The starting design is a nanobody (VHH) directed at a transposase family protein from Cytophagales; the target shown may be a single domain of it.

Target sequence: MEISSYFETIADFRVQGRCLHALDDILALVLLGILADNDDFVEIVDFGQDNLAALRADFGLKLANGIPSVDTLERVFKHLNINSLQSCYNRLLTDL

Starting design: EVQLVESGGGLVQAGGSLRLSCVASGIISRLYVAAWYRQPPGNERDWVATIVRSIGLYADSVKGRFTVSRDNAKNTLYLQMNSLEPEDTATYYCWDRINKIWGQGTLVTVSS

Predicted starting complex, target first:
């Protein structure tokens, strides 16, 4: 199942060359974590670590450097356009 | 309006199995992103499993014992529960994540 393509239109604000984690992987991880009833980024990181193999194999996430830190999730989501993100999530959930 | 109706609950001995069903009726519920929750007597509602299209995500307490699946033709979500334990006793609810609709629940009682 390939969900990362739904996030290709979201601009990556981060400094190139310093990003250990692809933006589309971060957004997909957080969505899947929320769908698995995780309420905050600490729980989402734990969810990701517990399910890394399934995230890669079944959902097509790359996660070349493992699971992002809580700080990474916080920084990414602080700077994103919330309306654009909600639109991408809603499109993905509707298409499933 | 979309409605969810759970069925398949009942009394079962420890070690036994049950299969729960959640049938969606109404114009647009597809159950592609849906979940099972359970509420043990006197406790809060707890997450059990989520299905994303054809792939299940599970609470640690049920991994390896429970399987969530869906029948597209019948617009039905299933929860196969194996190796049931008394701690699995609860009212089980279906949740449609897209339409934000709860079912009315089906009671599962696991006796020792």

Residues are numbered sequentially along each chain, not by an antibody scheme. The binder's three CDR loops sit against a largely hydrophobic surface that includes target Met1, Leu35, Phe59, Leu93 and Leu96. From the framework, binder Tyr37 and Lys63 hydrogen-bond to target Asp37 and Asn51, and binder Trp47 rests on target Ala36 and Asp37.

All structures and binding effects here are computed, and none has been measured in the laboratory. Each mutant is built on and compared with the baseline, the best design so far. Its replacements, all in the binder, are kept only if it improves on that baseline.

## Mutant 1: R53H/R97T

Arg53 in CDR2 lies against target Met1, and Arg97 in CDR3 against target Leu35. The R53H/R97T mutant is predicted to engage the target about as strongly as the baseline. His53 keeps the Met1 contact, while Thr97 only grazes Leu35, suggesting that neither arginine is essential in this pose.

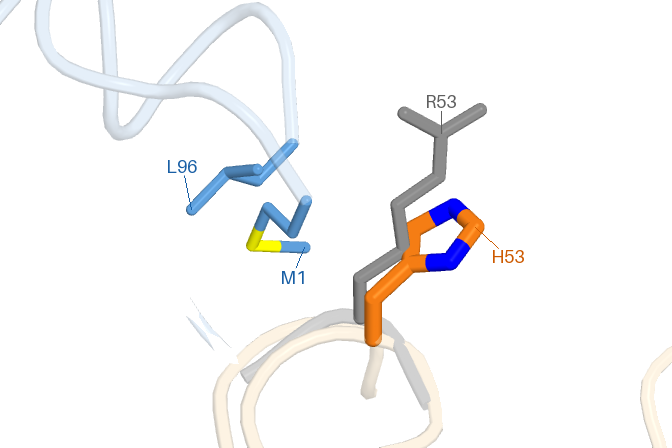
R53H beside target Met1 and Leu96, with the old side chain gray, the new one orange and target residues blue. Dashes in these pictures mark polar contacts in a single prediction; the text goes by what most predictions agree on, which may be fewer bonds.

## Mutant 2: V52Y/R97A

Val52 in CDR2 nestles among target Met1, Phe59 and Leu96, while Arg97 touches target Leu35. After V52Y/R97A, the predicted affinity is lower, and no reliable pose emerges. Since shortening Arg97 was tolerated in mutant 1, crowding by tyrosine is the likelier cause, though neither replacement is isolated.

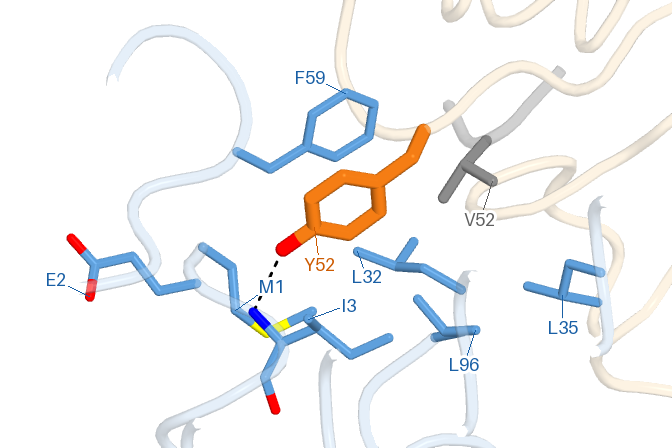
V52Y with target Met1, Leu32, Leu35, Phe59 and Leu96.

## Mutant 3: V33P

Val33 in CDR1 contacts target Leu35 and Leu96. The computed verdict on V33P is a gain, and it becomes the baseline. Pro33 contacts target Leu35 and Leu93, and its neighbors shift: binder Arg53 gains a hydrogen bond to the target Met1 backbone, and binder Val52 trades target Met1 for Leu32. Proline's rigid, nonpolar ring may hold the loop in a shape that suits these leucines.

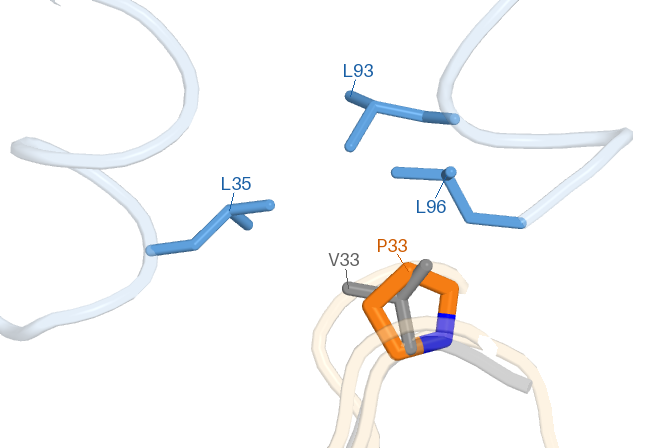
V33P with target Leu35, Leu93 and Leu96.

## Mutant 4: P33V/L57F

Pro33 rests on target Leu35 and Leu93, and Leu57 in CDR2 on target Ala36, Phe47 and Phe59. With P33V/L57F, the modelled interaction is undermined. Phe57 adds target Asn51 to those contacts, but Val33 returns to its earlier partners, and binder Arg53 and Arg70 lose hydrogen bonds to the target backbone. Undoing the proline could explain the loss, leaving the effect of phenylalanine uncertain.

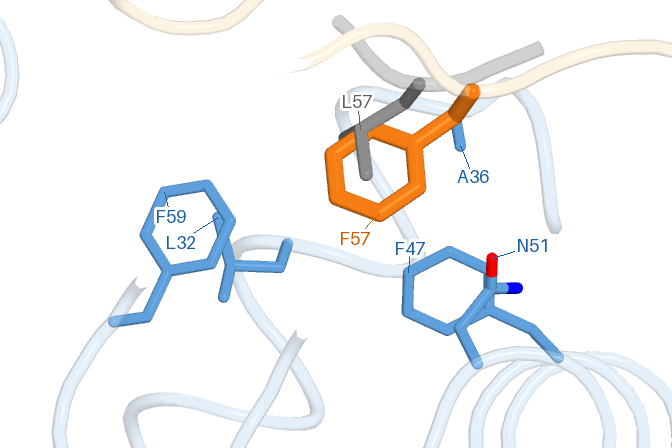
L57F with target Ala36, Phe47, Asn51 and Phe59.

## Mutant 5: R53Y

Arg53 now hydrogen-bonds to the backbone of target Met1 and leans on target Leu96. For the R53Y mutant, the predicted affinity declines sharply, and the binder's placement is uncertain. A rigid ring probably cannot reproduce arginine's combination of flexible, nonpolar stem and hydrogen-bonding tip.

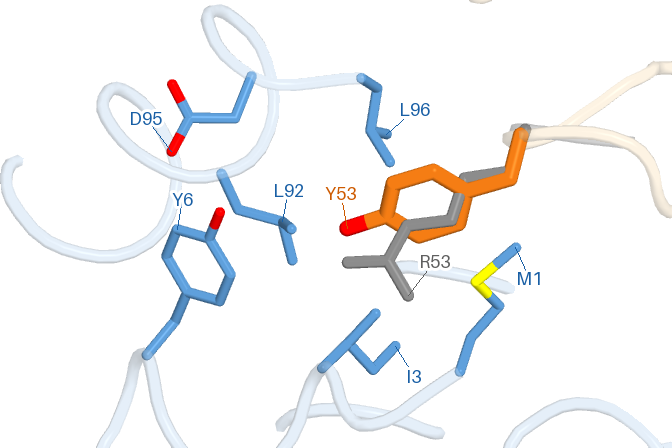
R53Y with target Met1, Ile3, Tyr6 and Leu96.

## Mutant 6: V52Q

Val52 sits among target Leu32, Phe59 and Leu96. The V52Q mutant is predicted to engage the target far less strongly than the baseline, and yields no dependable pose. Glutamine is longer than valine, and its amide would find few hydrogen-bond partners in this hydrophobic pocket.

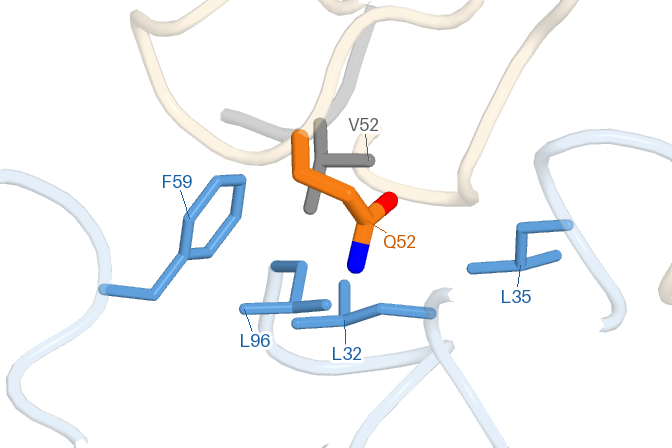
V52Q with target Leu32, Leu35, Phe59 and Leu96.

## Mutant 7: T50D/R53K

Thr50 in CDR2 touches target Leu35 and hydrogen-bonds to its backbone; Arg53 spans target Met1 and Leu96. After T50D/R53K, the computed affinity is much lower, with no well-defined complex. Burying aspartate's charge against leucine could be costly, and lysine may not reproduce arginine's hydrogen bond. Either could be responsible.

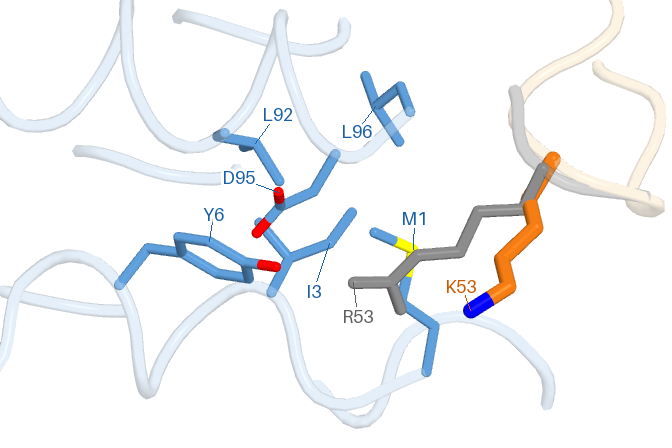
R53K with target Met1, Ile3, Tyr6 and Leu96.

## Mutant 8: Y32F

Tyr32 in CDR1 lies against target Thr94. The predicted verdict on Y32F is neutral, so tyrosine stays. Phe32 makes the same contact, which suggests that the hydroxyl contributes little.

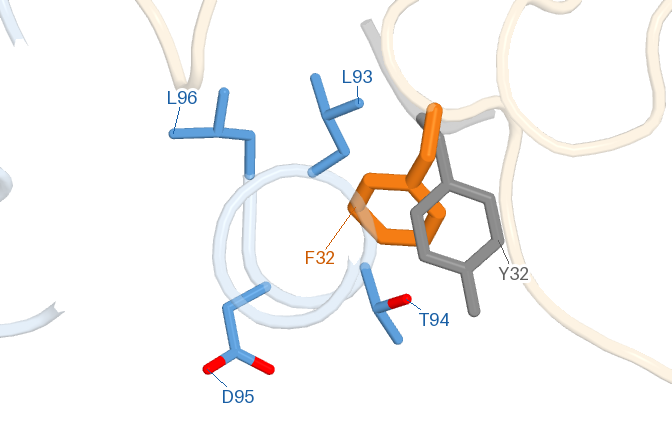
Y32F with target Leu93, Thr94, Asp95 and Leu96.

## Mutant 9: T50V/I55K

Thr50 hydrogen-bonds to the target Leu35 backbone, and Ile55 in CDR2 contacts target Asp58 and Phe59. With T50V/I55K, the modelled interaction is reinforced, and both replacements join the baseline. Val50 gives up the hydrogen bond but covers target Leu35 and Ala36. Lys55 keeps isoleucine's contacts and adds a salt bridge to Asp58. Better nonpolar packing and charge pairing are both plausible contributors, and their shares are unresolved.

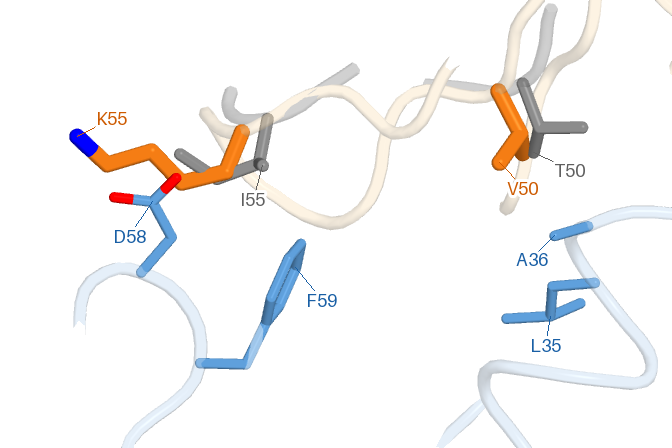
I55K and T50V with target Leu35, Ala36, Asp58 and Phe59.

## Mutant 10: Y32N/S54D

In this baseline, Tyr32 only brushes target Leu93 and Leu96, and Ser54 in CDR2 has no stable target contact. For the Y32N/S54D mutant, the predicted affinity improves, and both replacements are carried forward. Asn32 contacts target Leu96 and hydrogen-bonds to its backbone, although binder Arg70 loses its own bond there. Asp54 has no stable partner either, so the short, polar asparagine is the more apparent explanation, but it is not tested alone.

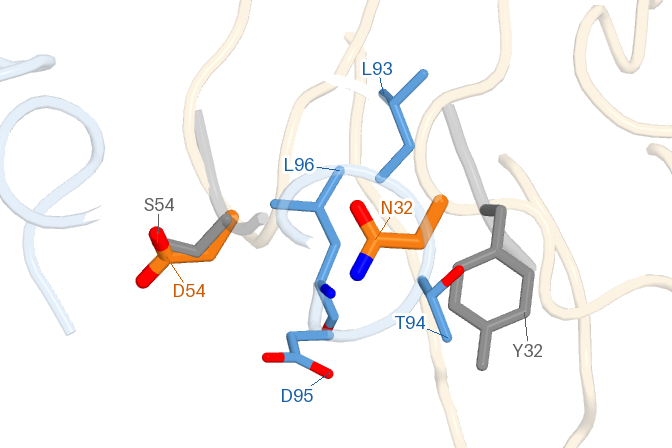
Y32N and S54D with target Leu93, Thr94, Asp95 and Leu96.

## Mutant 11: P33A/R53L

Pro33 now contacts target Leu35, Leu93 and Leu96, while Arg53 retains its bond to target Met1. The P33A/R53L mutant is predicted to engage the target far less strongly than the baseline. Ala33 merely skims Leu93, and Leu53 meets target Ile3 and Leu96 without a hydrogen bond. Binder Asn32 also loses its backbone bond. Reduced packing and lost polar contacts probably combine.

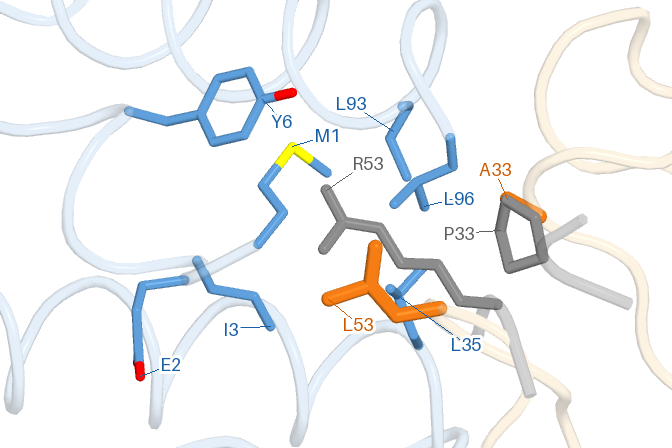
R53L and P33A with target Met1, Ile3, Leu35, Leu93 and Leu96.

## Mutant 12: V52W/R53W

Val52 contacts target Phe59 and Leu96, and Arg53 links target Met1 and Leu96. After V52W/R53W, the predicted affinity is far lower, and the model settles on no clear pose. Two adjacent tryptophans are probably too bulky, consistent with the tyrosine mutants at both positions.

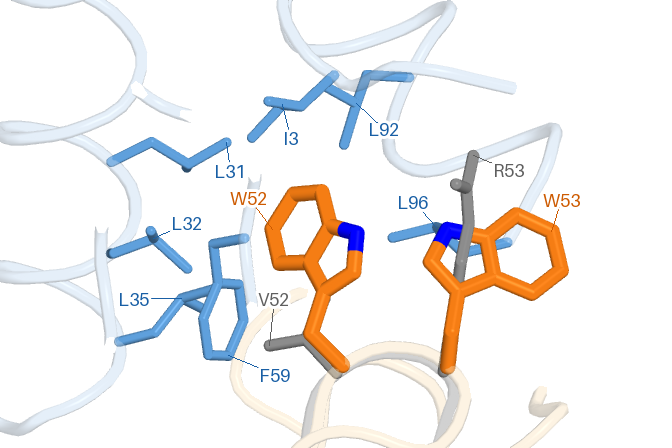
V52W and R53W with target Ile3, Leu32, Leu35, Phe59 and Leu96.

## Mutant 13: Y58G

Tyr58 in CDR2 makes only marginal contact with target Asn51. The computed verdict on Y58G is neutral, and the baseline stands. Gly58 is equally peripheral, so the ring appears to add little to the interface.

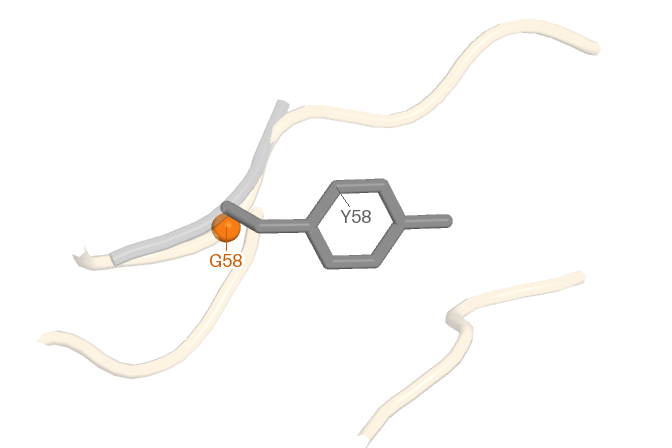
Y58G, with no target residue close enough to be drawn.

## Mutant 14: P33T/G56Y

Pro33 sits against the three target leucines, and Gly56 in CDR2 just reaches target Phe59. With P33T/G56Y, the modelled interaction is severely undermined, and no trustworthy pose remains. Threonine would bring a hydroxyl to a nonpolar patch, while tyrosine may strain a loop that relies on glycine's flexibility. The two effects cannot be separated.

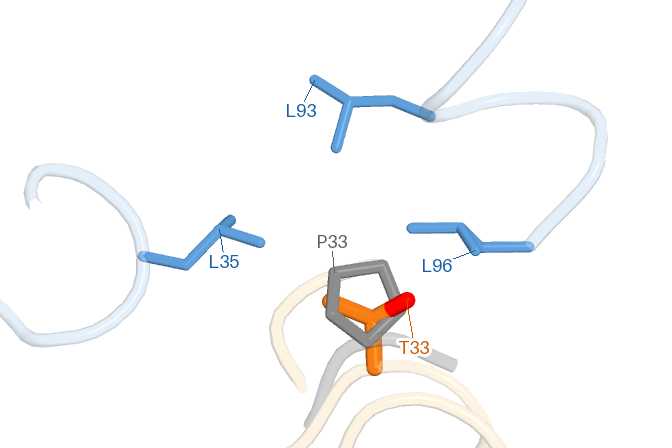
P33T with target Leu35, Leu93 and Leu96.

## Mutant 15: R53H/I98F

Arg53 bonds to the target Met1 backbone and touches target Leu96; Ile98 in CDR3 rests on target Leu93. For the R53H/I98F mutant, the predicted affinity declines. Phe98 still meets Leu93, but His53 keeps only a packing contact with Met1. Histidine may cost more here than in mutant 1 because arginine now has a hydrogen bond to lose, although Phe98 could also contribute.

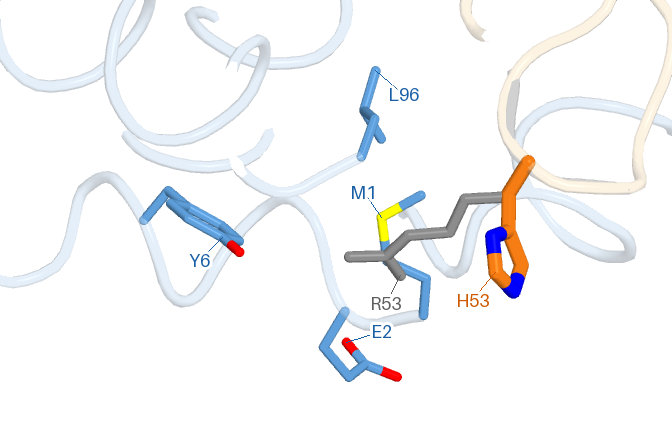
R53H with target Met1, Glu2, Tyr6 and Leu96.

## Mutant 16: L57W/R97I

Leu57 contacts target Phe47, Asn51 and Phe59, and Arg97 now hydrogen-bonds to the target Ile34 backbone. The L57W/R97I mutant is predicted to engage the target much less strongly than the baseline, and cannot be placed reliably. Tryptophan may overfill the space by the phenylalanines, and isoleucine's side chain cannot supply the hydrogen bond.

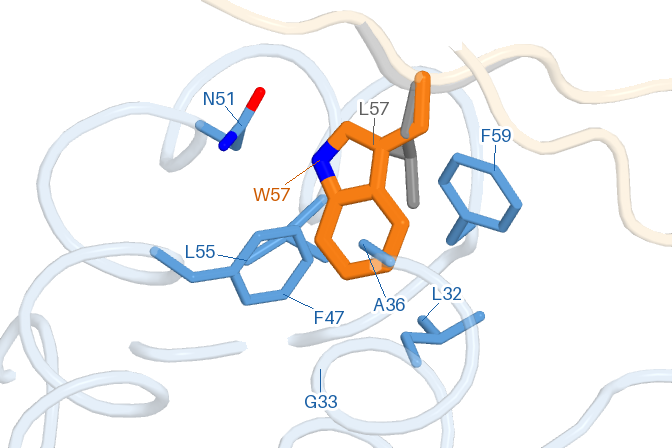
L57W laid onto the earlier design's pose, with target Ala36, Phe47, Asn51 and Phe59.

## Mutant 17: G56P

Gly56 lies at the fringe of target Phe59. After G56P, the predicted affinity is lower. Pro56 makes no lasting target contact, binder Arg53 loses its hydrogen bond and its contact with target Leu96, and binder Pro33 leaves target Leu35. Proline's restricted backbone probably reshapes CDR2 and shifts the binder.

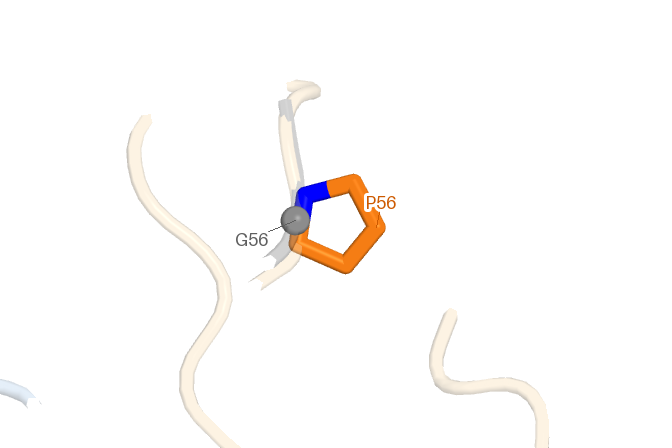
G56P, with no target residue close enough to be drawn.

## The resulting design and the target's preferences

The best design is mutant 10, which carries Y32N/V33P/T50V/S54D/I55K. It is predicted to bind far better than the starting design, with moderate confidence in the modelled interface.

Final design: EVQLVESGGGLVQAGGSLRLSCVASGIISRLNPAAWYRQPPGNERDWVAVIVRDKGLYADSVKGRFTVSRDNAKNTLYLQMNSLEPEDTATYYCWDRINKIWGQGTLVTVSS

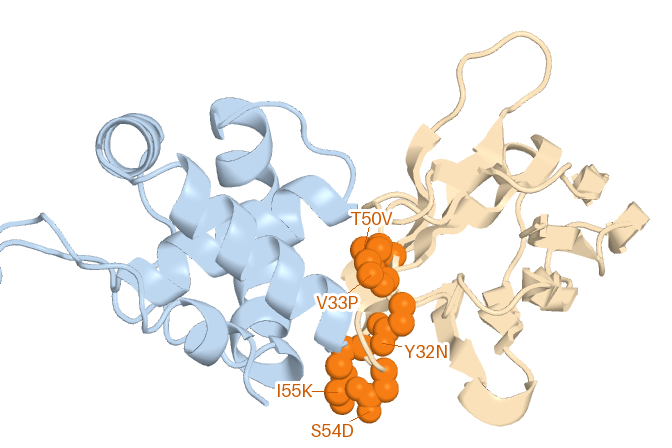
The final complex, with the target pale blue, the binder pale orange and side chains that differ from the start as orange spheres.

The predictions favor compact, nonpolar binder side chains at the center: Pro33 on target Leu35, Leu93 and Leu96, Val50 on target Leu35 and Ala36, Val52 on target Phe59 and Leu96, and Leu57 on target Phe47 and Phe59. Around these, they favor hydrogen-bond donors that reach the target backbone, with binder Arg53 at target Met1 and, less certainly, binder Asn32 and Arg97 at target Leu96 and Ile34. Binder Lys55 suits target Asp58 and Phe59, although its salt bridge is not evident in the final model. Binder position 58 appears to need no side chain.

The clearest changes to avoid in the binder are glutamine at 52, tyrosine at 53 and proline in place of Gly56. Paired replacements also caution against large rings at 52 and 57, a negative charge at 50, and giving up Pro33.